The site on this target, a DUF370 domain-containing protein from Bacteria candidate phyla, combines two chemical demands. A strand edge offers backbone groups that need hydrogen-bond partners, while the nonpolar surface beside it needs cover from side chains that also fit among the polar and charged residues at its rim. All structures and binding effects described here are model predictions, and experiments could show otherwise.

Target sequence: MKTLHIGQGVFFGEHEVIGIFSSISLNSDFLEKMKEERKIRNESEKQKSLALIDKKGKVLLYFSRINAGSLIKRITE

Starting 78-residue minibinder: MSELQREAVRELLEYFKSEEAKRLIEEYLNSPDYEIVNIMFGEKGVKPSYADDPDIEAVIVNVGGNTLIIEVKRKPPQ

In the starting model, the binder's first strand pairs with target I18, I20 and S22 through I39 and F41. Its first helix and the following loop lie across target F21, L26, F30, L50 and V59. Residues belong to the binder unless assigned to the target. Each candidate is made from, and compared with, the best design so far, called the working design.

## Candidate 1

K44E is predicted to improve binding and enters the working design. Neither side chain at this loop position makes a steady target contact. Elsewhere, Y50 gains packing against target E14, while E11 loses its salt bridge to target K39 and A8 and Y15 lose some packing. These shifts do not clearly explain the gain.

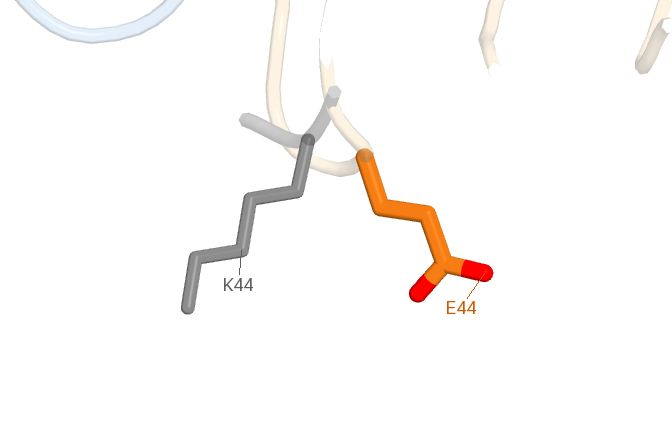
K44E has no target residue near enough to draw; close-ups show old side chains in gray, new ones in orange and target residues in blue. Throughout, dashed lines are the polar contacts of just the one model drawn; the description keeps to bonds found in a majority of the models.

## Candidate 2

With A8G and L12A, computed binding goes down sharply, and no reliable complex emerges. In the working design's first helix, A8 touches target V59 and L12 fills the nonpolar patch around target F21, L26, F30 and L50. Both replacements remove hydrophobic surface, and glycine can also destabilize a helix, so either could be responsible.

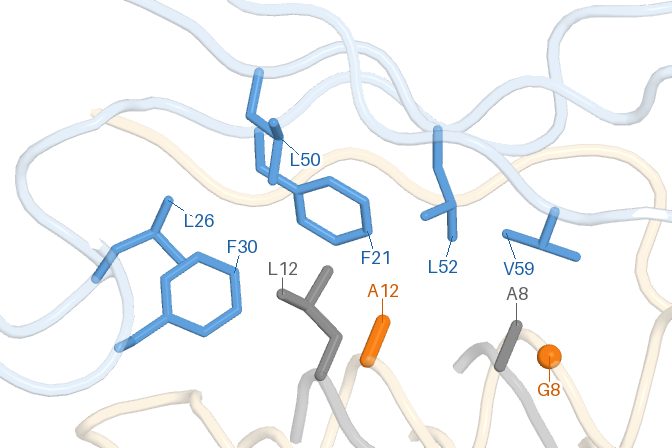
A8G and L12A with target F21, L26, F30, L50, L52 and V59.

## Candidate 3

The combination of K17V, Y50F and N66D is a far poorer predicted binder, with an uncertain placement. Loop residue K17 had hydrogen-bonded to the backbone of target I24 and S25, and Y50, in another loop, to that of target E14. Valine and phenylalanine lack side-chain hydrogen-bonding groups, which may matter. N66, on the third strand, had only grazed target I24.

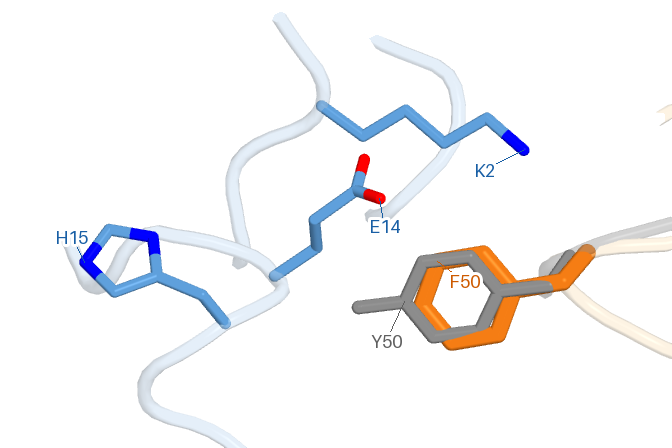
Y50F, laid onto the earlier design's pose, with target K2, E14 and H15.

## Candidate 4

Y15Q, V37T and G42W together are predicted to impair binding severely, leaving the binding mode unresolved. Y15, at the end of the first helix, had bonded to target N27 and rested against target D29, F30 and K33. V37 and G42, on the first strand, had made only marginal contact. Loss of the aromatic ring or crowding by tryptophan could each explain the decline.

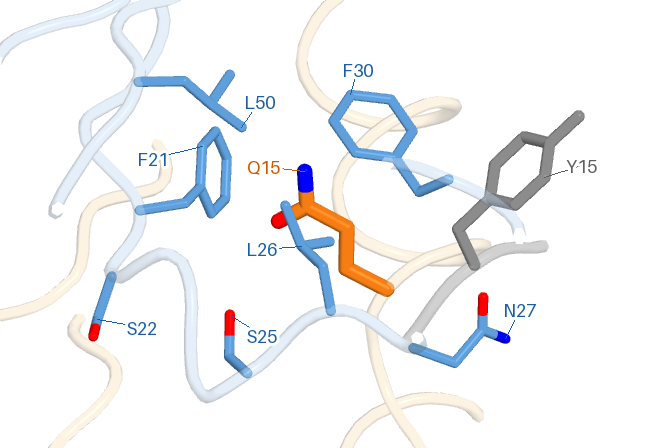
Y15Q, laid onto the earlier design's pose, with nearby target residues including L26, N27 and F30.

## Candidate 5

Q5R, S49E and V61K give a better predicted binder, and all are carried forward. On the first helix, Q5 had hydrogen-bonded to target D54. The longer, positive arginine forms a salt bridge there, keeps the packing on target I18 and reaches the backbone of target H15. Loop position 49 trades a backbone hydrogen bond with target K2 for a glancing contact, and position 61, on the second strand, stays clear of the target. Arginine is a plausible source of the gain, but its effect is not isolated.

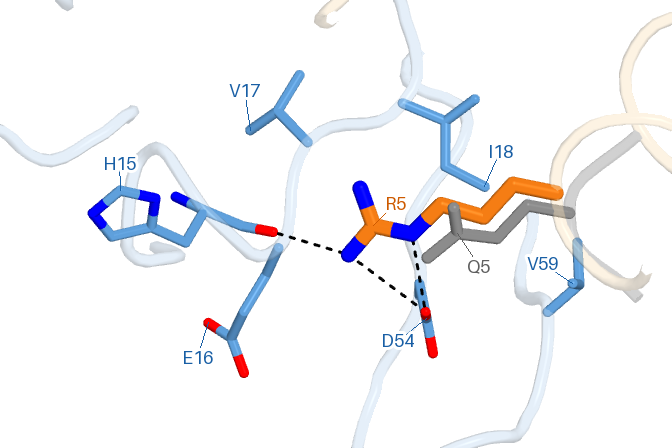
Q5R with target H15, E16, V17, I18, D54 and V59.

## Candidate 6

Computed binding goes down steeply with R5K, E11D and Y15R, and the binder cannot be placed reliably. All lie in the first helix, where E11 had no steady target contact. Lysine keeps the charge of R5 but lacks the branched group suited to bridging target D54 and H15. Arginine at 15 removes the ring from target F30 and may put positive charge near target K33. Their contributions cannot be separated.

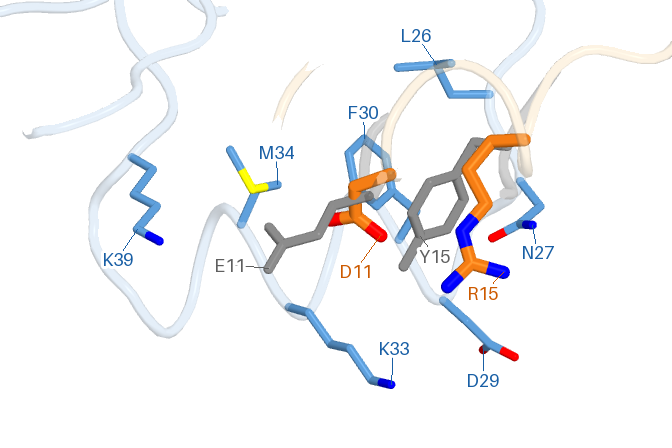
Y15R and E11D with target N27, D29, F30, K33 and K39 among the neighbors.

## Candidate 7

F41W alone is predicted to be strongly deleterious, and yields no dependable model of the complex. F41 pairs its backbone with target I20 and S22 and lies against target S25. Tryptophan retains aromatic character, so the likely difficulty is fitting its larger ring without disturbing the paired strands.

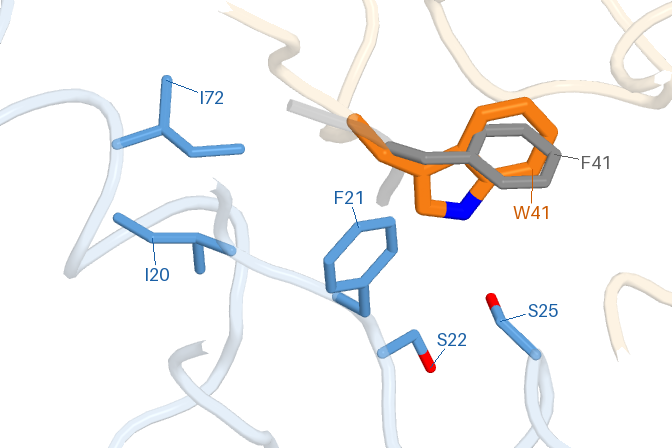
F41W with target I20, F21, S22, S25 and I72.

## Candidate 8

F16M is predicted to be neutral, and the working design keeps phenylalanine. In the loop after the first helix, F16 packs against target F21 and L26, whereas methionine only brushes target S25 and L26. A flexible nonpolar chain apparently suffices here, even with lighter contact.

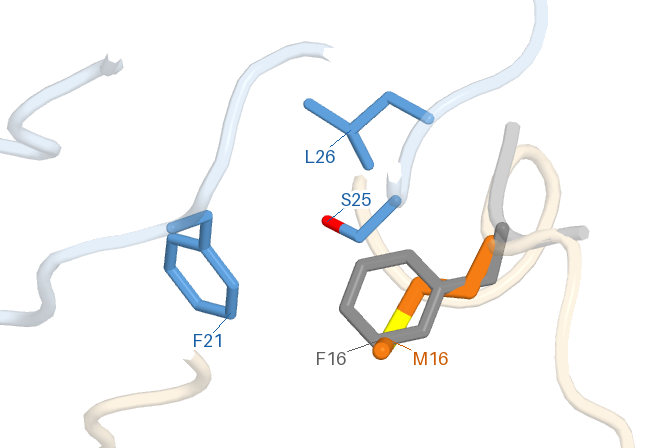
F16M with target F21, S25 and L26.

## Candidate 9

Y15W, K17F and E44D make a much poorer predicted binder, with no well-defined position on the target. Y15 and K17 had held the target segment from I24 to N27 through packing and hydrogen bonds, while E44 had no steady contact. Bulkier rings may fit this segment badly, and phenylalanine cannot donate the hydrogen bond of a lysine amine.

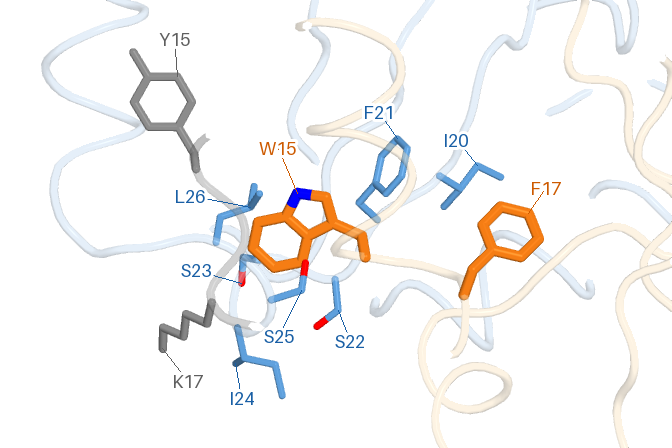
Y15W and K17F, laid onto the earlier design's pose, with the target segment from I20 to L26.

## Candidate 10

L12W is predicted to impair binding greatly. The tryptophan still sits on target L26, F30 and L50 and reaches target L52 and L61, but it loses leucine's contact with target F21. Across the interface, P48 leaves target I72, and E49 approaches the like-charged target E14. The large ring probably shifts the binder, suggesting that fit matters more than bulk in this patch.

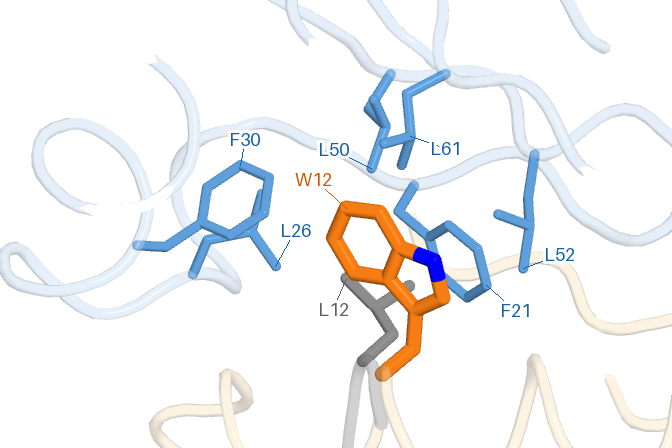
L12W with target F21, L26, F30, L50, L52 and L61.

## Candidate 11

With F16E, computed binding goes down heavily and the arrangement of the complex becomes uncertain. The replacement puts a carboxylate where the ring had covered target F21 and L26. Since methionine is tolerated, the cost of burying a charge is a likelier cause than loss of aromaticity.

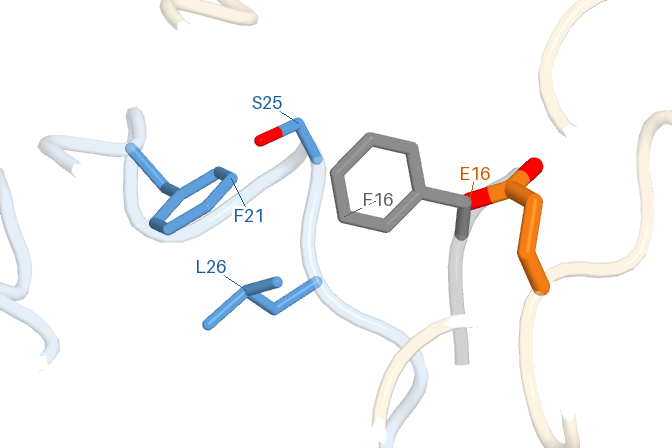
F16E with target F21, S25 and L26.

## Candidate 12

E43D with E49K is predicted to be neutral, and neither is retained. The shorter aspartate at loop position 43 loses the hydrogen bond to target S22. Position 49, previously in faint contact with target K2 and T76, now bonds to the backbone of target E14 and packs on target I75. The loss and gain may offset each other.

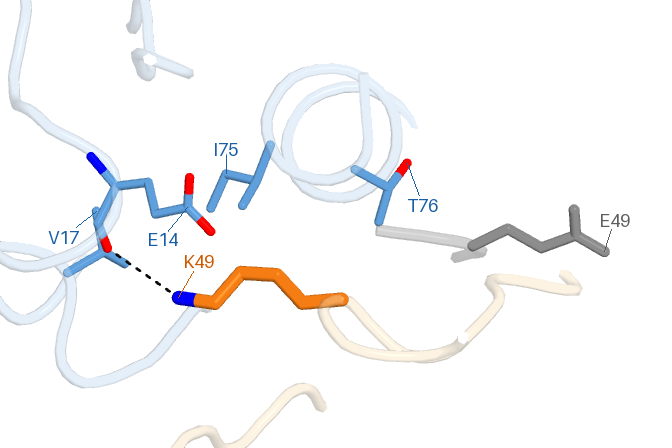
E49K, with the old binder laid onto the new pose, beside target E14, V17, I75 and T76.

## Candidate 13

G42A and N66L are predicted to be strongly beneficial, and both join the working design. The alanine methyl packs against target A68, which glycine had scarcely reached. On the third strand, leucine settles against target S22 and S25, where asparagine had only skimmed target I24. F41 also gains contact with target F21, and E43 bonds to the backbone of target A68. Added nonpolar surface appears to tighten the fit around the paired strands, although the share of each replacement is unknown.

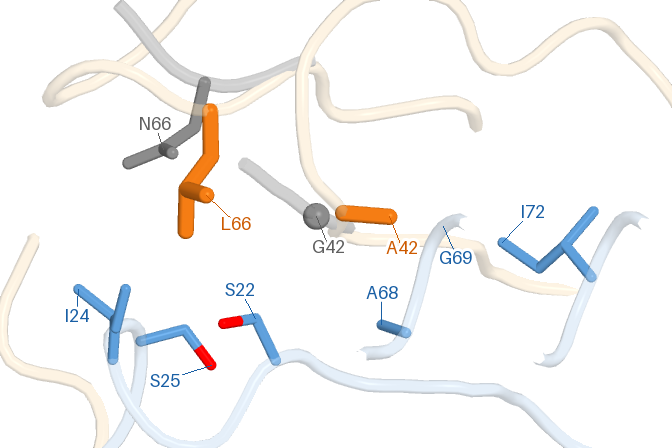
G42A and N66L with target S22, I24, S25, A68, G69 and I72.

## Candidate 14

R5Q, A42G and E49G produce a poorer predicted binder. Glutamine reduces the salt bridge with target D54 to a hydrogen bond and no longer reaches target H15. Glycine at 42 gives up firm packing on target A68. In the working design, E49 now forms a salt bridge with target K2 and packs on target I75, and glycine leaves only a backbone bond to target K2. Any of these losses could contribute.

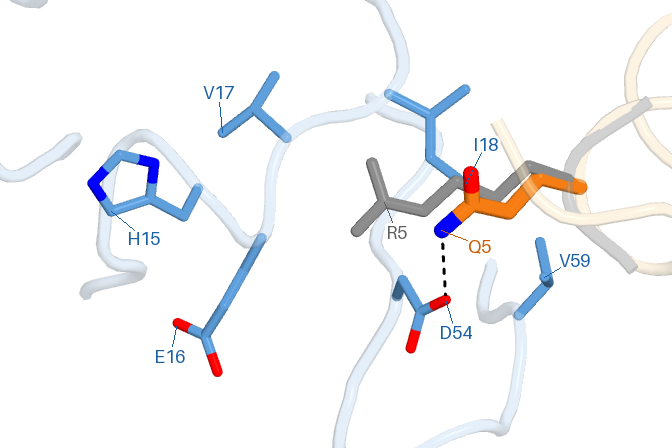
R5Q with target H15, E16, V17, I18, D54 and V59.

## Candidate 15

F16L with E49A is predicted to be highly deleterious, and no trustworthy binding mode results. Alanine cannot form the salt bridge with target K2. Leucine remains nonpolar, but its branched shape may suit target F21 and L26 less well than phenylalanine or methionine. The pair does not establish which change matters more.

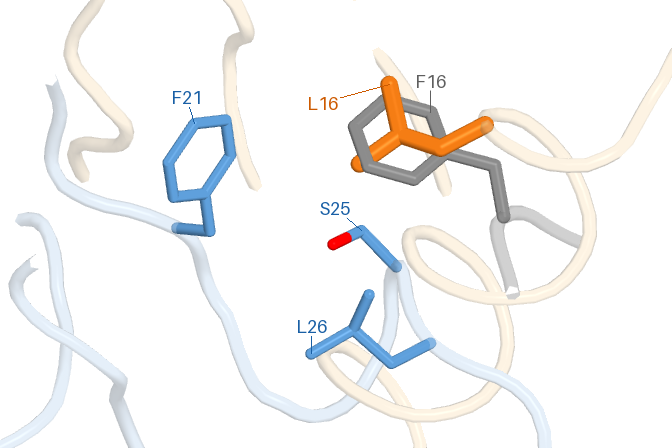
F16L, laid onto the earlier design's pose, with target F21, S25 and L26.

## Candidate 16

Computed binding goes down with E49Q. Glutamine keeps the packing on target I75 and replaces the like-charge approach to target E14 with a hydrogen bond to its backbone, but loses the salt bridge to target K2. E43 also loses contact with target N67, A68 and G69, while E44 gains a salt bridge to target K73. In this design, glutamate may help position the whole loop.

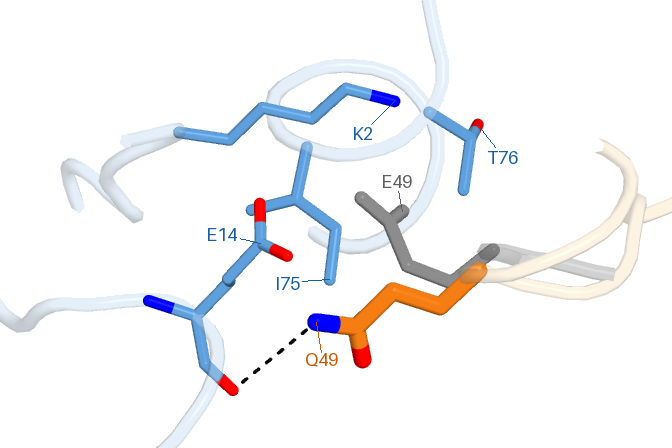
E49Q with target K2, E14, I75 and T76.

## Candidate 17

A8G, I39V and Y50F are predicted to impair binding markedly, and the binder's location is left in doubt. The replacements remove the methyl that met target V59, shorten the strand side chain on target F21, and delete the hydroxyl available to bond with target H15. These small losses may add up, or one may dominate.

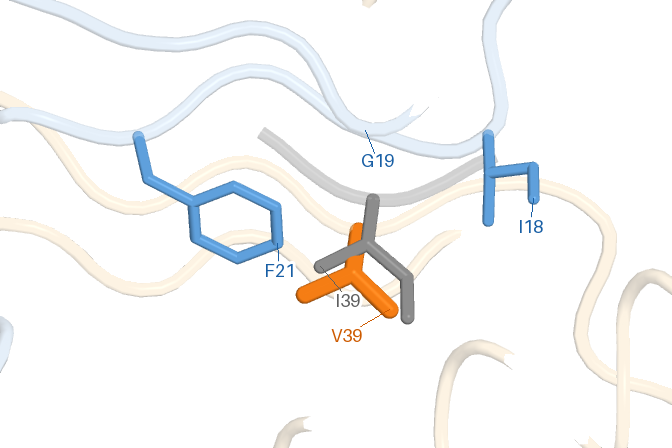
I39V with target I18, G19 and F21.

## The resulting design

Candidate 13 is the best overall, carrying Q5R, G42A, K44E, S49E, V61K and N66L. It is a far better predicted binder than the starting design, and its interface is modelled with confidence.

Final sequence: MSELRREAVRELLEYFKSEEAKRLIEEYLNSPDYEIVNIMFAEEGVKPEYADDPDIEAVIKNVGGLTLIIEVKRKPPQ

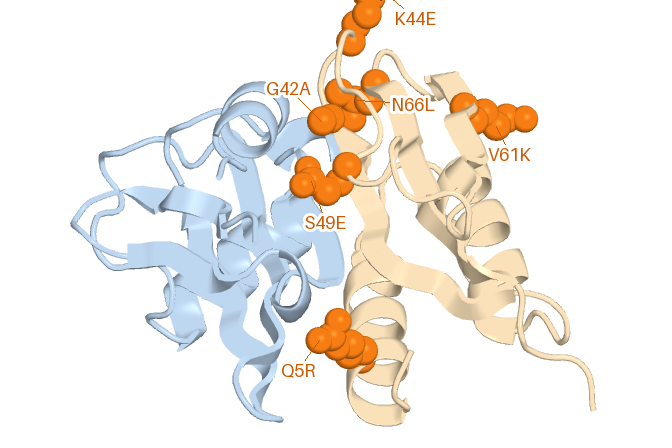
The final complex, with the target in pale blue, the binder in pale orange and side chains that differ from the start as orange spheres.

The predictions favor a closely fitted nonpolar center beside the paired strands. I39 and F41 supply backbone pairing and meet target F21, while L12 and F16 cover the patch around target F21 and L26. Leucine at 12 and phenylalanine at 41 are strongly preferred to tryptophan. Position 16 accepts methionine but not glutamate. Alanine at 42 and leucine at 66 are favored as a pair, packing against target A68, S22 and S25.

At the rim, the predictions favor R5 facing target D54 and, in the final setting, E49 facing target K2. The evidence for R5, and for keeping A8, Y15, K17 and Y50, comes only from combined replacements. The main things to avoid are oversized rings in the center, charge against the nonpolar patch, and trimming several contacting side chains at once.